The target is a translational machinery protein from Betaproteobacteria, possibly a single domain of it.

Target sequence: MSHYHCVVWIDHREAHVIHFKPDDAEESIIHPKSKHKAHLHHKEGVIGPGKTPPDDKYNQEVADAIKDAGEILIVGPSTAKLELFKYLQKHAPAIAARVVSVETVDHPTDGQLLKFARRHFEADDRMRPQT

Starting antibody Fv, with heavy (HC) and light (LC) chains each numbered sequentially: VH: EVQLVESGGGLIQPGGSLRLSCVVSGFIFSNSYMSWIRQAPGKGLEWVSVIKNSGSTYYADSVKGRFTISRDSSQNTLYLQMNSLRAEDTAVYYCARTNSLDGAWGQGTLVTVSS VL: DIQMTQSPSPLSASVGDRVTITCQASQDIDDYLNWYQQKPGKAPKLLIHDDFFLQAGVPSRFSGSGSGTDFTFTISSLQPEDIATYYCQQIKSIPWTFGGGTKVEIK

Predicted structure:
Amino acid sequence: MSHYHCVVWIDHREAHVIHFKPDDAEESIIHPKSKHKAHLHHKEGVIGPGKTPPDDKYNQEVADAIKDAGEILIVGPSTAKLELFKYLQKHAPAIAARVVSVETVDHPTDGQLLKFARRHFEADDRMRPQT
Amino acid sequence: EVQLVESGGGLIQPGGSLRLSCVVSGFIFSNSYMSWIRQAPGKGLEWVSVIKNSGSTYYADSVKGRFTISRDSSQNTLYLQMNSLRAEDTAVYYCARTNSLDGAWGQGTLVTVSS
Amino acid sequence: DIQMTQSPSPLSASVGDRVTITCQASQDIDDYLNWYQQKPGKAPKLLIHDDFFLQAGVPSRFSGSGSGTDFTFTISSLQPEDIATYYCQQIKSIPWTFGGGTKVEIK
């Protein structure tokens, strides 16, 4: 089992998955497959205000990308982060149990996202020892 | 949607006790750092206490030994037990999610300690 | 404990002015500093996390900079809705102390 931390920034167009440890990080980007979408996916959710229908294939690809992480942070600007978390709770409860937070953020750079994620998981180190 | 709702404030005599509650929703409460922050009328903000996801607790020196932070994750509720209240404890008390980007705060509940 | 000294307080400015608020820590806090906005009768709102991370929905006219002990919060062009009290908070070590606040008013 990997002990890597992971942060996922996700909206309905792409997911940025960053696996990291103190001195290293690996990034990947996951897109919904618009050319292979089921008959349920079309442009009505992309053009106007309102939410895009849940995309189980997209959420499963993200789940596969994060399945080996020990602790997971999910962030994003809109409803895709909650859709992903609900998908994990239903279809991958072991992964969902490792999600430590789901938070609203705009579109940070990947560098800003990584810096936040590192600090999020380091918070215990900043607290005064309780000996 | 993240929501935090405090309750339990009121008027109390010096030396008395109150328990504040904060009911939360819209985030993973059991794994969140939760804080109480207070603001005396017309004054600035003062951090009071935090409970970590591990259950470890920390207090400002001004309240240590008198206040106890706790949580019931099954009810999504954060508590602050306040004992031996003093006039200087008079404030609006906010619960807040800390160590998080969204940094959500409740609307506050007023505690007045007056003789 | 880490003391946070905030200035100026109060501050009067005109709409469109660049507003600068400073916060000084009594010891090195790297860039572990938050900035909050509080409007009268409302709860504080986190604007900037860790001195650089602008919260969702916060206008880009707000920014933070600095590291170590000296920090600056800037509103590049003051708007009427920015009338509020602004607080810094160090998040380096417990207790997570706040600055005294800066009340920003329209002149």
């Amino acid at each position: 089992m990997s002990h890597y931390h992971c942060v996922v920034w996700i909206d309905h167009r792409e997911a940025h998955v960053i696996h990291f440890k103190p001195d290293d990080a690996e990034e990947s980007i996951i897109h919904p497959k618009s050319k292979h979408k089921a008959h349920l996916h079309h442009k009505e959710g992309v053009i106007g205000p309102g939410k895009t229908p849940p995309d189980d294939k997209y959420n499963q690809e993200v789940a596969d990308a994060i399945k080996d992480a020990g602790e997971i942070l999910i962030v994003g600007p809109s409803t895709a982060k909650l859709e992903l978390f609900k998908y994990l709770q239903k279809h991958a409860p072991a992964i969902a149990a490792r999600v430590v937070s789901v938070e609203t953020v705009d579109h940070p750079t990947d560098g800003q996202l990584l810096k936040f994620a590192r600090r999020h998981f380091e918070a215990d180190d900043r607290m005064r020892p309780q000996t | 949607e993240v929501q935090l709702v405090e309750s339990g404030g009121g008027l109390i005599q010096p030396g008395g006790s109150l328990r504040l509650s904060c009911v939360v929703s819209g985030f993973i409460f059991s794994n969140s750092y939760m804080s109480w922050i207070r603001q005396a009328p017309g004054k600035g903000l003062e951090w009071v206490s935090v409970i970590k996801n591990s259950g470890s607790t920390y207090y400002a020196d001004s309240v240590k030994g008198r206040f106890t932070i706790s949580r019931d994750s099954s009810q999504n509720t954060l508590y602050l037990q306040m004992n031996s209240l003093r006039a200087e404890d008079t404030a609006v008390y906010y619960c807040a999610r800390t160590n998080s980007l969204d940094g959500a705060w409740g609307q506050g509940t007023l505690v007045t300690v007056s003789s | 404990d880490i003391q946070m000294t905030q200035s100026p307080s109060p501050l009067s400015a005109s709409v469109g002015d660049r507003v600068t608020i400073t916060c000084q820590a009594s010891q090195d806090i790297d860039d572990y500093l938050n900035w909050y906005q509080q409007k009268p009768g409302k709860a504080p709102k986190l604007l900037i996390h860790d001195d650089f991370f602008l919260q969702a929905g916060v206008p880009s006219r707000f920014s933070g900079s600095g590291s170590g002990t000296d920090f600056t919060f800037t509103i590049s062009s003051l708007q009427p809705e920015d009338i509020a009290t602004y607080y810094c908070q160090q998040i380096k070590s417990i207790p997570w102390t706040f600055g005294g606040g800066t009340k920003v008013e329209i002149k």

All structures and outcomes here are computed, and none has been tested by experiment.

The first candidate changes HC isoleucine 28 to methionine and HC leucine 101 to proline. The isoleucine rests against the target's Phe85 and Ser101, while the leucine contacts its Val105 and Phe116 and makes a backbone hydrogen bond to its Glu103. Carrying these mutations, the binder is predicted to bind less well than the starting design. No reliable pose emerges. Proline lacks a backbone NH and could disrupt the Glu103 bond, though methionine may share the blame.

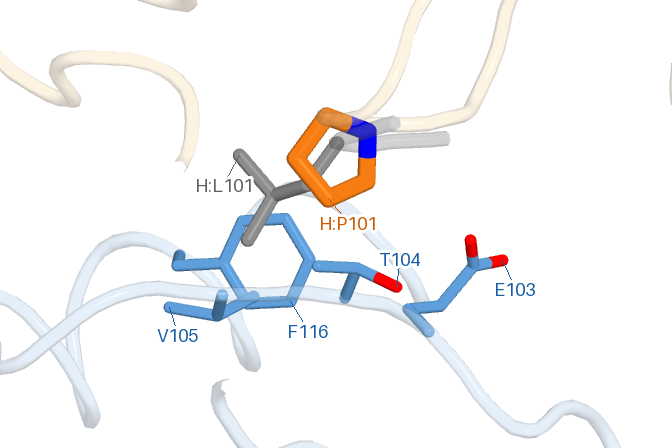
HC leucine 101 to proline near target Glu103, Val105 and Phe116, with the old side chain gray, the new one orange and target residues blue. Each close-up shows one of several predicted models, with close polar atoms joined by dashes; a bond that most other predictions lack is treated as absent in the text.

Next come HC isoleucine 28 to tryptophan, HC tyrosine 58 to threonine and LC aspartate 31 to glutamine. The tyrosine touches target Met127 and Gln130, and the aspartate forms salt bridges with target Lys115 and Arg119. Should these be adopted, the target is expected to be held far more weakly. The pose is uncertain, but losing a negative charge beside a basic patch is one plausible cost.

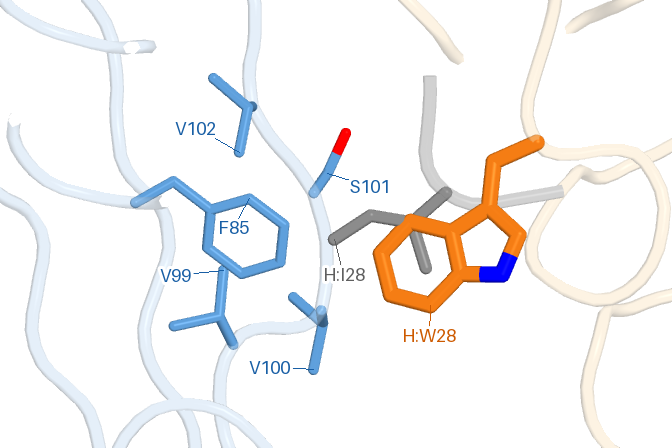
HC isoleucine 28 to tryptophan near target Phe85, Val99 and Ser101.

Another candidate revisits two of those sites, with HC isoleucine 28 to histidine and LC aspartate 31 to tryptophan. When they are introduced, the modelled complex is much weaker and cannot be placed with confidence. Like glutamine, tryptophan has no charge to offer target Lys115 and Arg119.

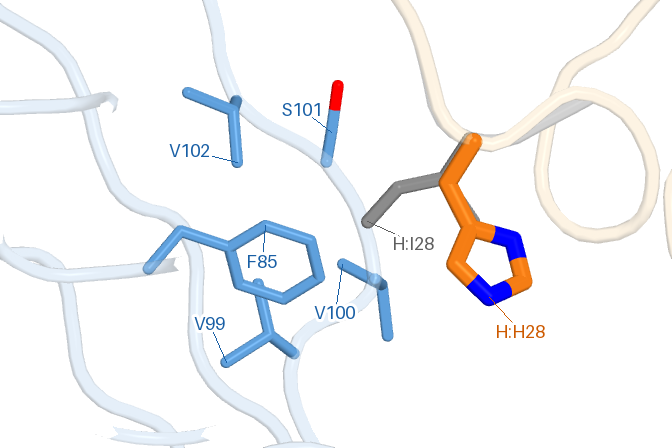
HC isoleucine 28 to histidine, overlaid on the earlier pose, near target Phe85, Val99 and Ser101.

HC isoleucine 28 to tyrosine then comes with HC serine 100 to tyrosine, where the serine only grazes target Glu103 and Phe116. Predicted binding is severely impaired, again without a dependable pose. The site by target Phe85 may prefer isoleucine's compact, branched shape, but HC position 28 has never changed alone.

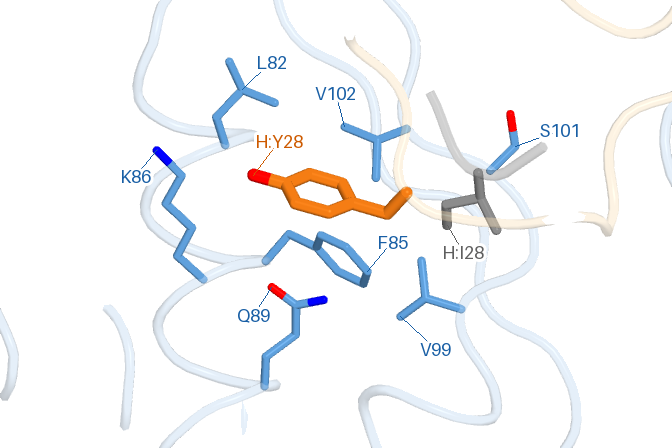
HC isoleucine 28 to tyrosine, overlaid on the earlier pose, near target Phe85, Gln89 and Val99.

The next pair is HC asparagine 53 to arginine and LC phenylalanine 53 to methionine. The asparagine has no lasting contact, while the phenylalanine lies against target Val105, Pro108 and Phe116. With these mutations, the target is predicted to be held more tightly, making this the best design so far. The arginine forms a salt bridge with target Glu71 and touches Phe121, while the methionine shifts to target Gln112. Reaching a previously unused acidic residue probably helps, though either mutation could contribute.

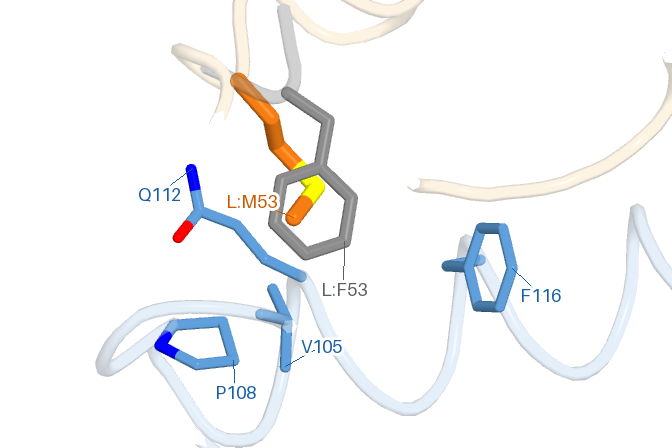
LC phenylalanine 53 to methionine near target Val105, Pro108, Gln112 and Phe116.

On that design, a candidate tries HC lysine 52 to tyrosine and HC tyrosine 59 to leucine. The lysine forms a salt bridge with target Asp124 and contacts Met127, and the tyrosine's backbone bonds to target Gln130. The modelled complex is about as tight, so neither is kept. The new tyrosine leans on Asp124, while the leucine makes no regular contact. That salt bridge appears dispensable.

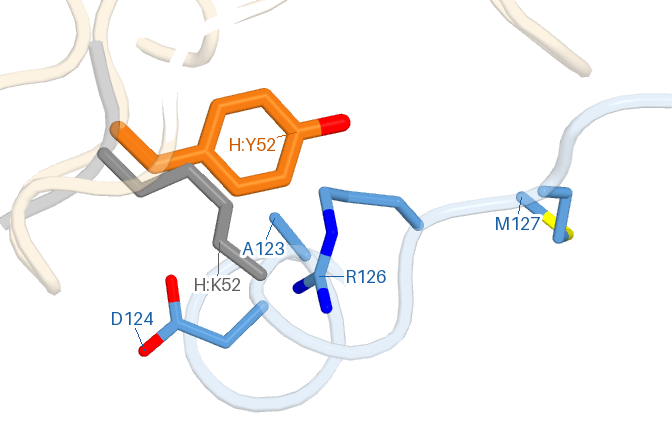
HC lysine 52 to tyrosine near target Asp124 and Met127.

Now HC arginine 97 to phenylalanine joins LC tyrosine 32 to valine and LC isoleucine 94 to alanine. On the target, the arginine bonds to Ser101 and Glu103, the tyrosine lies along Arg119 and Arg126, and the isoleucine touches Met127. Carrying all three, the binder is expected to bind far worse than the best design so far. No trustworthy pose results, perhaps because a salt bridge and nonpolar surface disappear together.

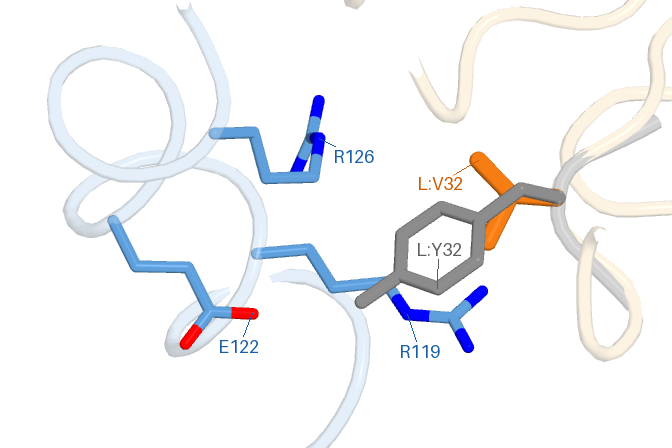
LC tyrosine 32 to valine, overlaid on the earlier pose, near target Arg119 and Arg126.

The following candidate combines HC arginine 53 to glutamine with LC aspartate 51 to proline. The old residues form salt bridges with target Glu71 and Lys115, respectively. Should these be adopted, the predicted hold is much weaker. The pose is unresolved, but both charges are gone, and proline may also distort its loop.

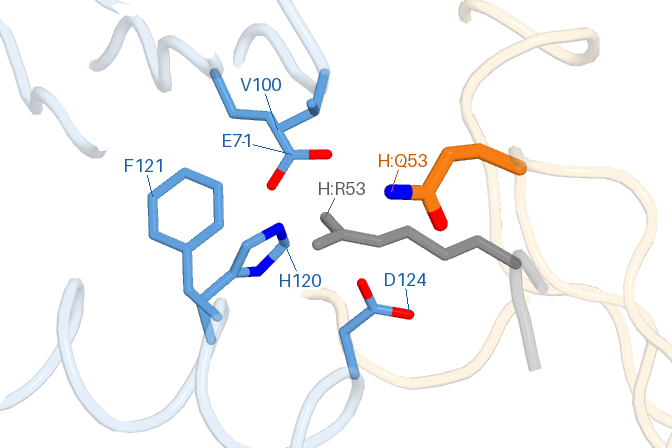
HC arginine 53 to glutamine near target Glu71, Phe121 and Asp124.

Next are HC lysine 52 to threonine, LC phenylalanine 52 to asparagine and LC lysine 92 to tyrosine. The HC lysine engages target Asp124 and Met127, the phenylalanine now has no consistent partner, and the LC lysine brushes target Arg126. When they are introduced, the computed complex is tighter, and all three carry forward. Threonine keeps the Met127 contact, the other two touch the target only lightly, and LC Asp30 gains a salt bridge to target Arg119. Removing a positive charge near Arg126 may help, but no mutation is isolated.

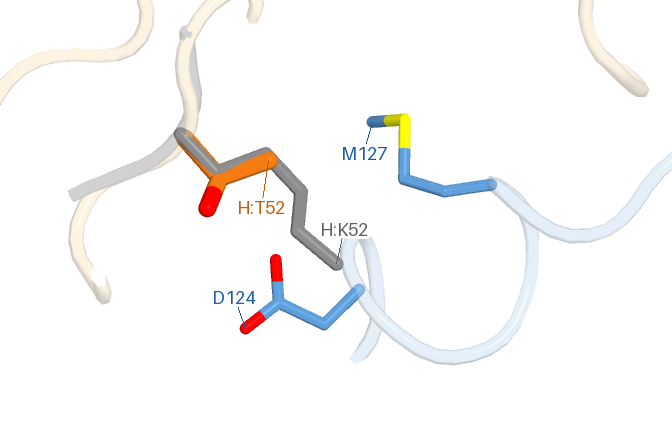
HC lysine 52 to threonine near target Asp124 and Met127.

HC asparagine 99 to threonine is then paired with LC tyrosine 32 to arginine. The asparagine hydrogen-bonds with target His120, and the tyrosine rests on target Arg119 and Arg126. Predicted binding is badly impaired. Threonine loses the His120 bonds, and the new arginine sits close to both target arginines, where repulsion is likely.

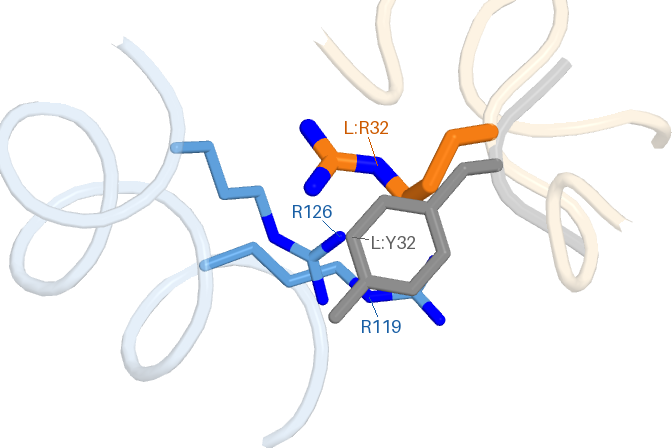
LC tyrosine 32 to arginine near target Arg119 and Arg126.

A single mutation follows, HC asparagine 99 to leucine, at the same spot beside target His120. With it, the target is expected to be held more tightly, and this becomes the best design so far. Unlike threonine in the previous candidate, leucine preserves the backbone bond to His120. HC Tyr33 gains a bond to that histidine's backbone, and HC Ser54 gains one to target Asp124. Leucine, shaped much like asparagine, may let its neighbors settle closer.

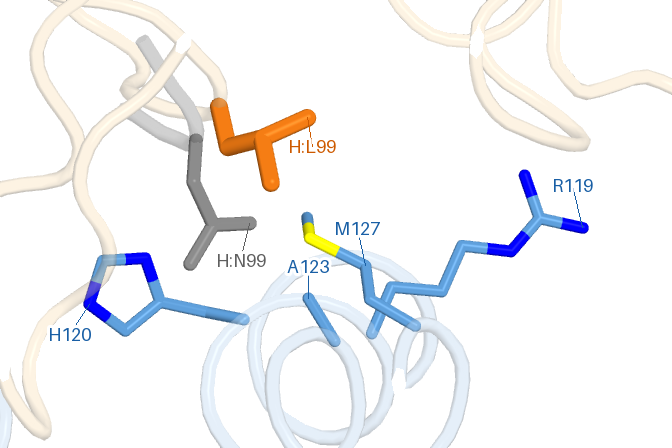
HC asparagine 99 to leucine near target His120, Ala123 and Met127.

The next candidate makes HC arginine 97 to serine and HC leucine 101 to isoleucine. The arginine bonds to target Ser101 and Glu103, while the leucine contacts target Val75, Glu103, Val105 and Phe116. The modelled complex is far weaker. Serine loses steady contact, whereas isoleucine keeps most of leucine's partners, so the missing arginine is the likelier cause.

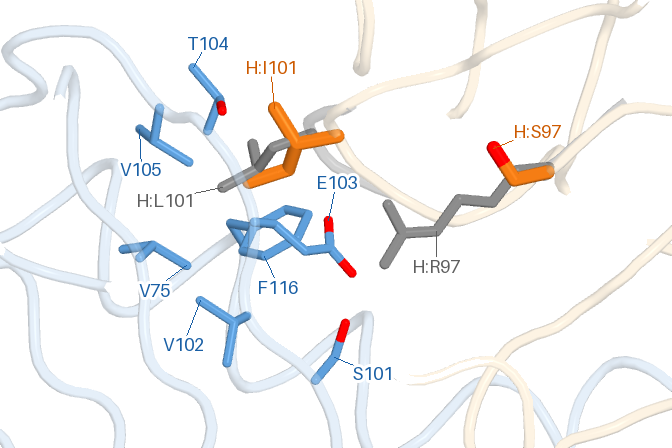
HC leucine 101 to isoleucine and HC arginine 97 to serine near target Ser101, Glu103, Val105 and Phe116.

HC leucine 101 to isoleucine returns with LC glutamine 55 to alanine, replacing a residue with no stable target contact. Carrying this pair, the binder shows improved predicted binding, and both are kept. Isoleucine retains the backbone bond to target Glu103, HC Ser100 and HC Asp102 gain bonds to it too, and alanine skims target Asp106. The loop may sit better along that strand, though the credit cannot be divided. This also strengthens the case against losing HC Arg97.

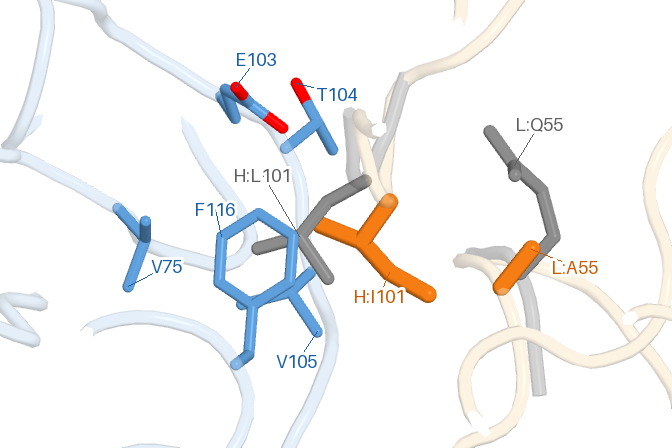
HC leucine 101 to isoleucine and LC glutamine 55 to alanine near target Glu103, Val105 and Phe116.

Then comes HC serine 54 to arginine, where the serine bonds to target Asp124 through both backbone and side chain. Should it be adopted, the target is predicted to be held about equally tightly, so the serine stays. Arginine keeps the backbone bond and lies against Asp124, but nearby target Arg128 may offset any gain.

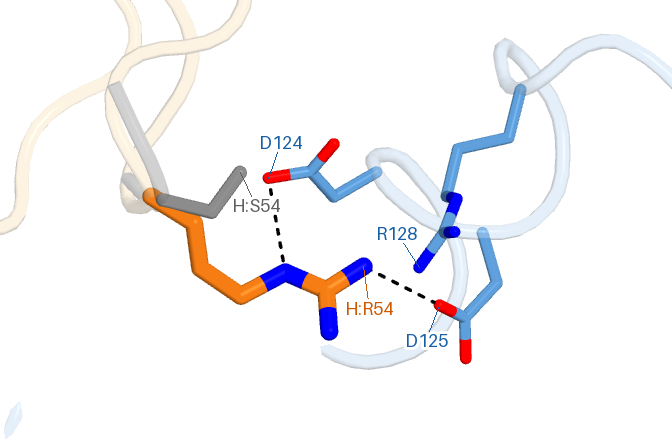
HC serine 54 to arginine near target Asp124 and Arg128.

The best design overall therefore carries HC Thr52, Arg53, Leu99 and Ile101 with LC Asn52, Met53, Ala55 and Tyr92. It has a confidently modelled interface and is predicted to bind far better than the start.

Final sequence: VH: EVQLVESGGGLIQPGGSLRLSCVVSGFIFSNSYMSWIRQAPGKGLEWVSVITRSGSTYYADSVKGRFTISRDSSQNTLYLQMNSLRAEDTAVYYCARTLSIDGAWGQGTLVTVSS VL: DIQMTQSPSPLSASVGDRVTITCQASQDIDDYLNWYQQKPGKAPKLLIHDDNMLAAGVPSRFSGSGSGTDFTFTISSLQPEDIATYYCQQIYSIPWTFGGGTKVEIK

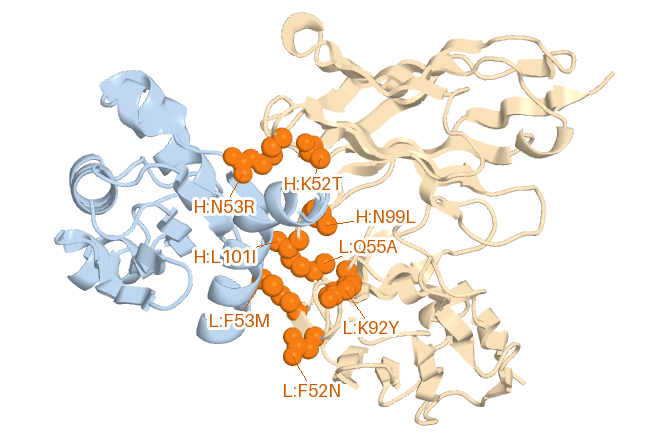
The final complex, with the target pale blue, the binder pale orange and the mutated side chains as orange spheres.

The predictions favor a binder that matches this target's charges: arginines at HC 53 and 97 for Glu71 and Glu103, and aspartates at LC 30, 31 and 50 for the basic patch of Lys115 and Arg119. They favor branched nonpolar residues at HC 28, by target Phe85, and HC 101, by target Val105 and Phe116, along with leucine at HC 99, whose backbone bonds to target His120. Small polar residues at HC 52 and 54 suffice for target Asp124, while HC Tyr33, HC Tyr58 and LC Trp96 cover target Met127, and LC Tyr32 lies along target Arg119 and Arg126.

Although the evidence comes from combined mutations, the predictions discourage removing the HC arginines or LC Asp31, placing positive charge near target Arg119 and Arg126, putting aromatic rings at HC 28, and introducing proline at HC 101 or LC 51.